The target is a Protein NO VEIN C-terminal domain-containing protein from Fusobacteriaceae. Its site is a mostly helical surface bordered by loops, with polar and charged side chains at one end and a group of leucines at the other.

Target sequence: MKKKEKKGEEFERISKCLLEEYLKEELEIQKKVEIGLSIKKEHKFDFGNSDYLVECKAYDWTKGKNTPSGKISTLKETLLYFLLAPKSYKKVLVLKKSKIKNSETLLDYFIRLNRYLISDDLMFFEIDEENSTIENKSIKERE

The starting design is a 63-residue minibinder with two helices: GELSLPELREEIRQLRRYLRYARYLLRRQRGRMPPEQYRMIRNIYRSFRAEYRAARRELRRRQ

Predicted complex (target, then binder):
């Protein structure tokens, strides 16, 4: 039995490995990029390289499988940062595979309710930490 | 589930910060972004605003 995860550092490490294998890329830890419009500031993404910016979150439903509203807000903040980053980057959001609620993981729920906030250049992956698998959940329609 | 009262207050404070930044972008930087980027930022701002209003209503309900 694997030890129960207590912090996001282990999930970030596993995510880096699986994502690098999936994308066939090498990713740097703590990728620094200037973001913004006329006033720019440095922001650190969990991973990245010359082509990718990646954020990883190990969020789940709350106890009793309720919506984690504060964490949902943080995901929306991440969408804002991706939008302010240079368009040359491919933007990737990775979420740990959560428990299922109403036939949805937390990531499924986020995408469904916030689709109007999600641009075509945003990729989504879900990582099952226990089984070390990665699933592409991007909105990959030829929209 | 439900957030504790301190957690709810922290959520409201966080949403105020997000709203201030998004509002700054929409009002002070409008001419410095493509129309599609402006639209997306506006959608995110409105989403934060809806969450903020809901959190404020919940705080009032508990008092």
């Amino acid at each position: 039995m694997k030890k129960k995860e207590k912090k996001g550092e282990e999930f970030e490490r596993i995510s880096k490995c699986l994502l690098e294998e999936y994308l066939k890329e090498e990713l740097e830890i703590q990728k620094k990029v200037e973001i913004g419009l006329s006033i720019k500031k440095e922001h650190k993404f969990d991973f990245g390289n010359s082509d990718y910016l990646v954020e990883c979150k190990a969020y789940d439903w709350t106890k009793g499988k309720n919506t984690p509203s504060g964490k949902i807000s943080t995901l929306k903040e991440t969408l804002l940062y991706f939008l302010l980053a240079p368009k040359s980057y491919k933007k990737v959001l990775v979420l740990k595979k959560s428990k299922i609620k109403n036939s949805e993981t937390l990531l499924d729920y986020f995408i469904r309710l916030n689709r109007y906030l999600i641009s075509d250049d945003l990729m989504f992956f879900e990582i099952d930490e226990e089984n070390s698998t990665i699933e592409n959940k991007s909105i990959k329609e030829r929209e | 589930g439900e957030l504790s009262l301190p957690e709810l207050r922290e959520e409201i404070r966080q949403l105020r910060r997000y709203l201030r930044y998004a509002r700054y972008l929409l009002r002070r930087q409008r001419g410095r972004m493509p129309p599609e980027q402006y639209r997306m930022i506006r959608n995110i701002y409105r989403s934060f605003r809806a969450e903020y209003r809901a959190a404020r209503r919940e705080l009032r309900r508990r008092q």

All structures and binding effects here are model predictions, so experiments might show something different.

At the start, the binder's first helix sets R17 and Y18 against target E77 and rests Y21 and L25 on target L84. Its second helix covers target L79, L80, L83 and L117 with M40, I41 and I44, and surrounds target K76 with S47, F48 and E51. Each step modifies the baseline, meaning the best design so far, and is judged against it.

Step 1 is N43->W, in the second helix. Seemingly, the variant's predicted affinity is far lower than the baseline's. Binder N43 lies against target Y116, but with tryptophan there the binder can no longer be placed reliably on the target. The indole may be too bulky for this spot, though there are no trustworthy new contacts to confirm it. The swap is dropped.

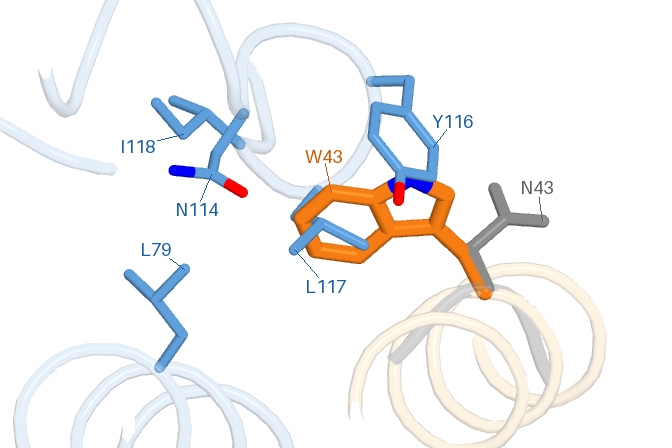
N43->W laid onto the earlier pose, with the old side chain in gray, the new one in orange, and target residues including N114, Y116 and L117 in blue. Dashes in these pictures mark polar contacts in a single prediction; the text follows the consensus of the predictions, so the two can differ.

Step 2 is N43->F. One would expect this variant to bind far more weakly than the baseline. A phenyl ring could in principle stack with target Y116, yet the model again finds no dependable arrangement. Both results suggest that a small polar residue suits this position better than an aromatic one, and N43 stays.

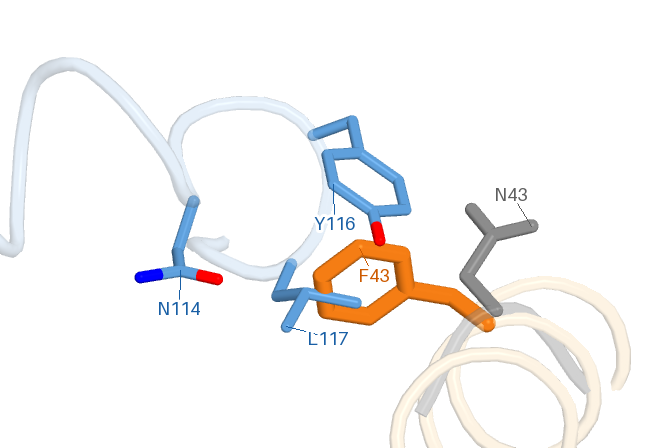
N43->F laid onto the earlier pose, beside target N114, Y116 and L117.

Step 3 is Q37->L, early in the second helix. For this variant, we'd expect binding to be much stronger than the baseline's. The glutamine hydrogen-bonds to the backbone of target L83, whereas the leucine makes nonpolar contact with that residue, and binder Y21 gains contact with target Y81. Covering hydrophobic surface is probably worth more here than a hydrogen bond that water could also supply. Binder L37 joins the baseline.

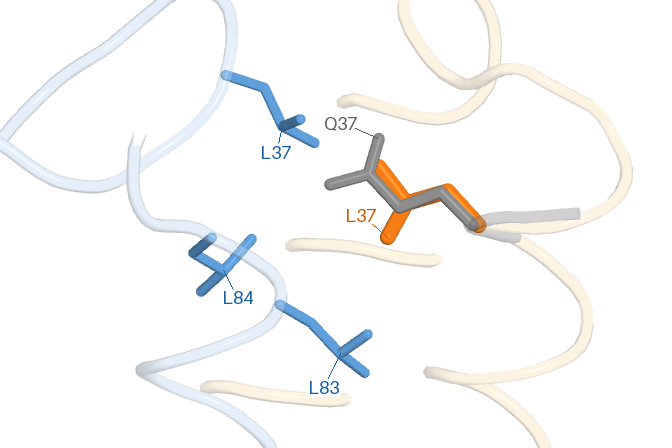
Q37->L on the binder, with target L37, L83 and L84.

Step 4, E11->S in the first helix, appears inconsequential for predicted binding. The glutamate's hydrogen bond to target S69 disappears and the shorter serine finds no lasting partner, while binder E51 settles against target S73. The bond to S69 seems to contribute little. The baseline keeps E11.

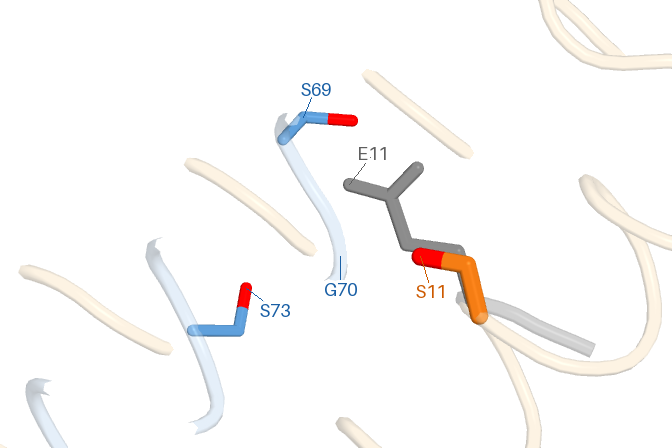
E11->S, with target S69, G70 and S73.

Step 5 combines L15->V, R32->E and L37->F. The variant's computed affinity seems far lower than the baseline's. Binder position 15 only grazes target S73 with either residue. In the binder's loop, E32 keeps the arginine's contact with target S38, adds a hydrogen bond to it and reaches target L37. Binder F37 spreads beyond target L83 to target L37 and L84. Meanwhile, binder Q29 loses its hydrogen bond to the target S38 side chain, and binder E51 fits less closely against target K76. These changes do not single out a responsible swap, and none is kept.

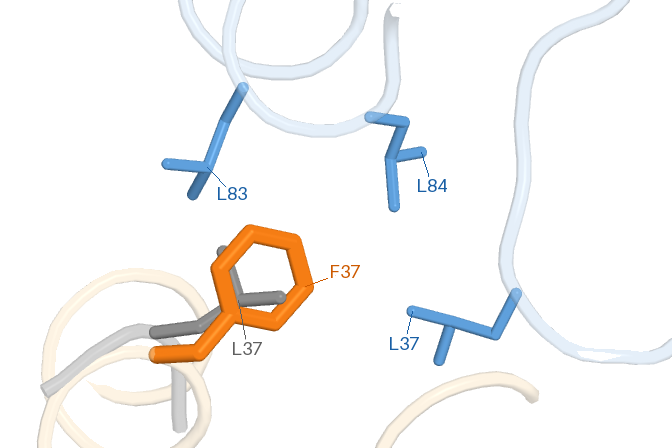
L37->F on the binder, with target L37, L83 and L84.

Step 6 is I41->M, in the second helix. One would expect it to bind much less tightly than the baseline. Isoleucine sits on target L80, and methionine extends to L83 and L84 as well. Binder L25 gains contact with target L37 and binder N43 bonds to the backbone of target Y116, but binder Q14 loses a hydrogen bond to target T74 and Y21 leaves target Y81. The longer, more flexible side chain may shift how the helices sit. I41 stays.

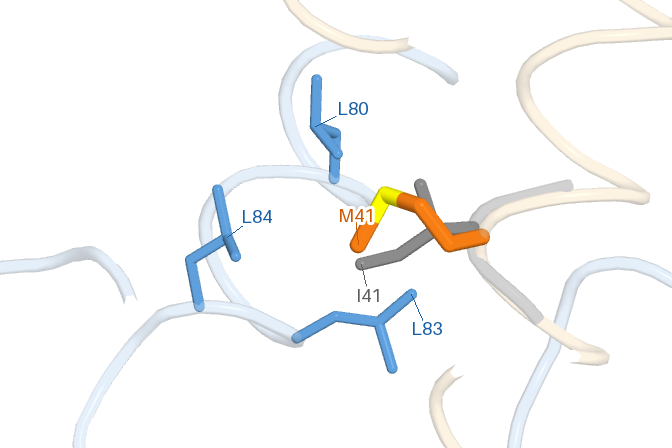
I41->M, with target L80, L83 and L84.

Step 7 is Q14->K, in the first helix. Here we'd expect stronger binding than the baseline's. Glutamine hydrogen-bonds to target T74, and lysine keeps that partner while adding S73 and the backbone of G70. Binder E11 moves its hydrogen bond from target S69 to S73, and binder E51 gives up its own to S73. Lysine's reach and its ammonium group plausibly suit this cluster of oxygen atoms. K14 is carried forward.

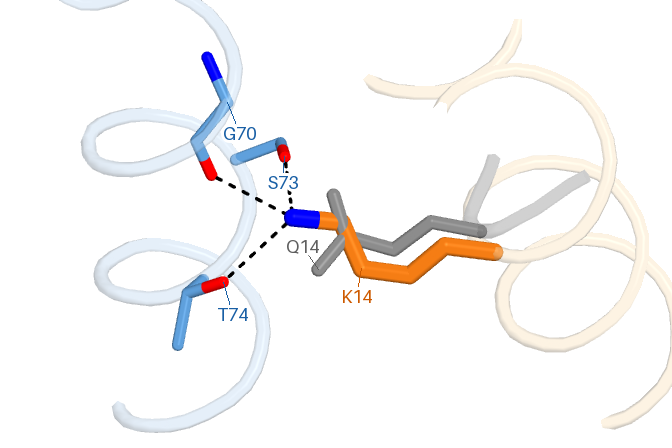
Q14->K, with target G70, S73 and T74.

Step 8, F48->T in the second helix, appears highly detrimental to predicted binding. The phenylalanine lies across target K76 and E77, and with threonine the binder's placement becomes uncertain. Those charged target residues have nonpolar stems that a broad ring can cover, and threonine is probably too small to do so. The swap is dropped.

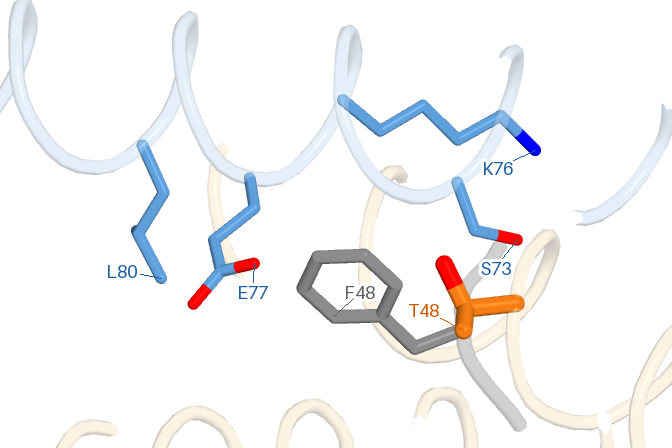
F48->T, with target S73, K76, E77 and L80.

Step 9 is E11->R. Seemingly, its modelled affinity is lower than the baseline's. Arginine retains the hydrogen bond to target S73, leans on S69 and bonds to the S69 backbone. However, binder K14 loses its bonds to target G70 and S73. Since serine is tolerated in step 4, the likelier trouble is a long cation one turn from K14, which may repel or displace it. E11 stays.

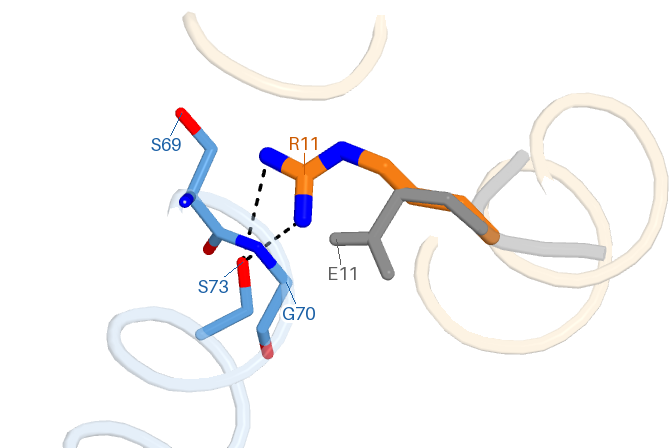
E11->R, with target S69, G70 and S73.

Step 10 is E51->I, in the second helix. One would expect this variant to bind far more weakly than the baseline. The glutamate runs alongside target K76 and forms a salt bridge with it, whereas the isoleucine variant yields no reliable complex. A nonpolar side chain cannot pair with that charge, which may account for the loss. E51 stays.

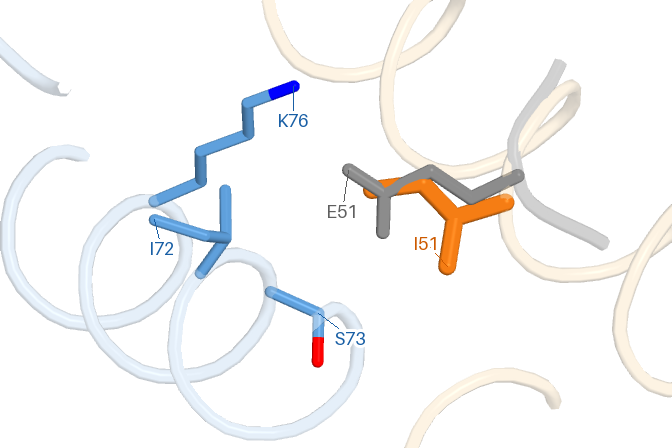
E51->I, with target I72, S73 and K76.

Step 11 is S47->F, one turn earlier. For this variant, we'd expect much weaker binding than the baseline's. Serine hydrogen-bonds to target K76 and touches L117, while phenylalanine presses instead on target I72, S73 and K76. Binder F48 also meets target S73, binder E11 and K14 lose their bonds to it, and binder M40 parts from target I118. The ring seems to crowd the polar network, and the swap is dropped.

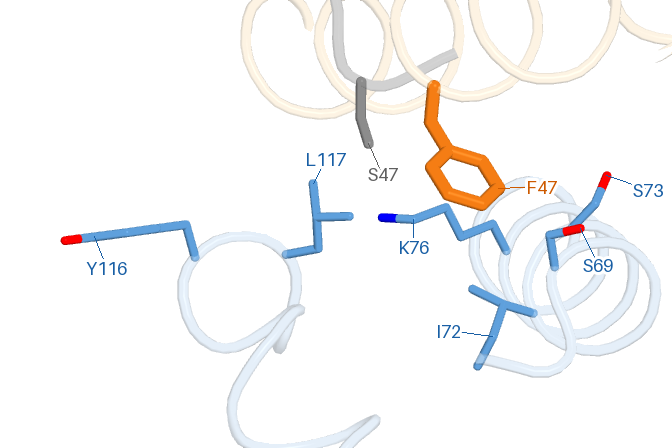
S47->F, with target residues including I72, S73, K76 and L117.

Step 12, G1->I at the binder's N-terminus, appears to leave predicted binding about the same. Glycine only brushes target T62 and N66, and isoleucine makes no persistent contact, as fits a position outside the main interface. The baseline is unchanged.

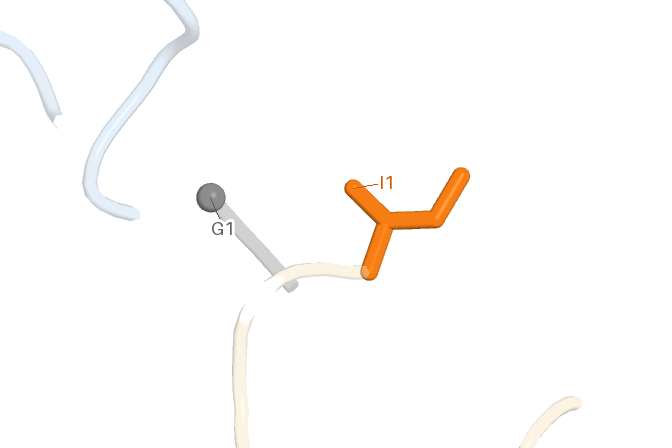
G1->I, with the old binder laid onto the new pose and no target residue near enough to draw.

Step 13 is Y21->W, in the first helix. Its predicted affinity seems about equal to the baseline's. Both rings cover target L80, Y81 and L84, although tryptophan lacks the tyrosine's contact with target K41. Either aromatic apparently serves this patch, and Y21 is retained.

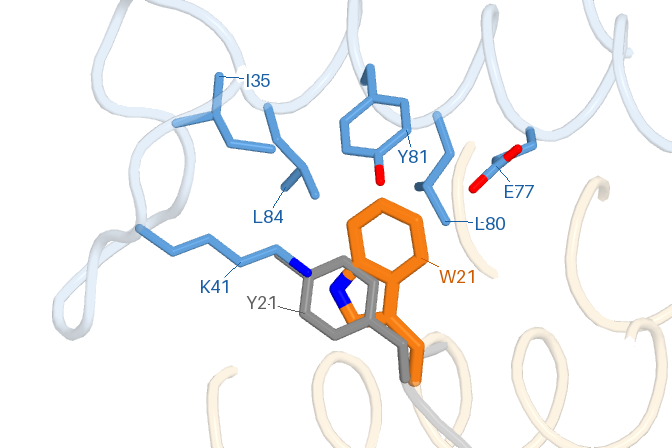
Y21->W, with target residues including K41, L80, Y81 and L84.

Step 14 combines G1->T, N43->F and S47->Q. One would expect the variant to bind far more weakly than the baseline. In the baseline, G1 skims the target, N43 meets target Y116, and S47 engages target K76 and L117. The variant has no credible bound position to compare. N43->F has this effect alone in step 2 and could be sufficient here, so the other swaps cannot be judged. None is kept.

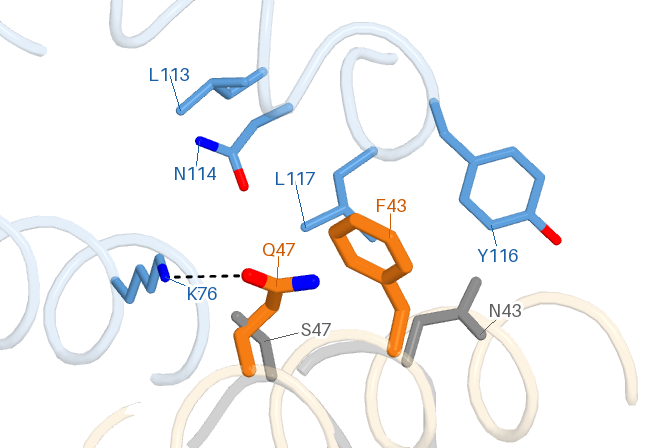
N43->F and S47->Q, with target residues including K76, Y116 and L117.

Step 15 is Y18->F, in the first helix. We'd expect its binding to be weaker than the baseline's. Removing the hydroxyl removes a hydrogen bond to target E77, and the ring trades contact with target S73 for L80. Binder K14 loses its bonds to target G70 and S73, and binder Y21 leaves target Y81. New contacts from binder L25, F48 and E51 evidently do not compensate. The hydroxyl may help hold the helix in register, and Y18 stays.

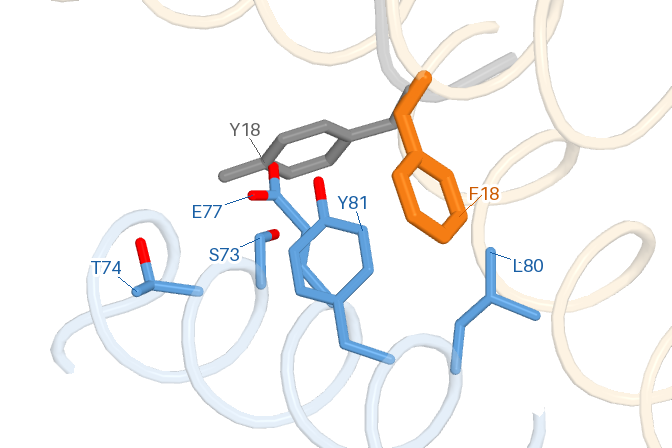
Y18->F, with target residues including S73, E77 and L80.

Step 16, combining Q29->E, M40->Q and F48->W, appears beneficial to predicted binding. Binder E29 preserves the glutamine's contact with target L37 and its hydrogen bonds to S38, and fits more closely against S38. Binder Q40 stays on target L83 but exchanges methionine's contacts with L117, I118 and S119 for a hydrogen bond to S119. Binder W48 still covers target K76 and E77, reaches L80, and donates a hydrogen bond to the S73 backbone, which phenylalanine cannot do.

Elsewhere, binder Y24, L25 and E51 gain contact with target I39, L80 and S73, respectively. Binder I44 leaves target L117, and E51 sits less snugly on target K76 while keeping the salt bridge. No swap is tested alone, so the credit belongs to the set, and all three are carried forward.

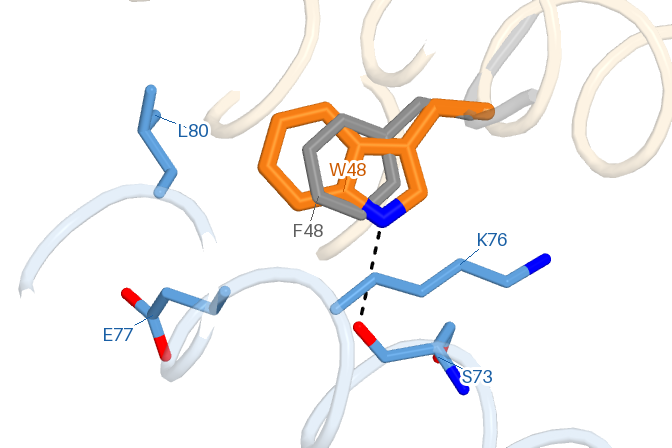
F48->W, with target S73, K76, E77 and L80.

The best design overall carries Q14->K, Q29->E, Q37->L, M40->Q and F48->W. It is predicted to bind far better than the starting design, and its interface is modelled with confidence.

Final sequence: GELSLPELREEIRKLRRYLRYARYLLRRERGRMPPELYRQIRNIYRSWRAEYRAARRELRRRQ

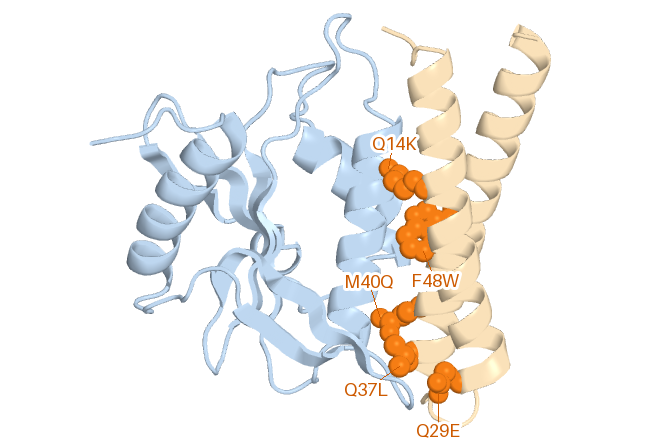
The whole final complex, with the target in pale blue, the binder in pale orange and the side chains that differ from the start as orange spheres.

Over the target's leucine patch of L79, L80, L83 and L84, the predictions favor well-fitted nonpolar side chains. That means leucine at binder position 37, isoleucine rather than methionine at 41, and tyrosine or tryptophan at 21, supported by the untested L25 and I44. On the target's polar stretch from G70 to E77, they favor lysine at binder position 14, tyrosine with its hydroxyl at 18, a small hydrogen-bonding residue at 47, a large aromatic at 48, and glutamate at 51 to pair with target K76. Binder E29 and Q40 bond to the bordering target loops and are favored as a set with W48.

The predictions disfavor aromatics at binder positions 43 and 47, a small residue at 48, a nonpolar one at 51, and arginine at 11 beside K14, while position 1 seems to matter little. Extra contacts alone are a poor guide on this target, since several swaps that touch more of it also disturb contacts elsewhere and lower the predicted affinity.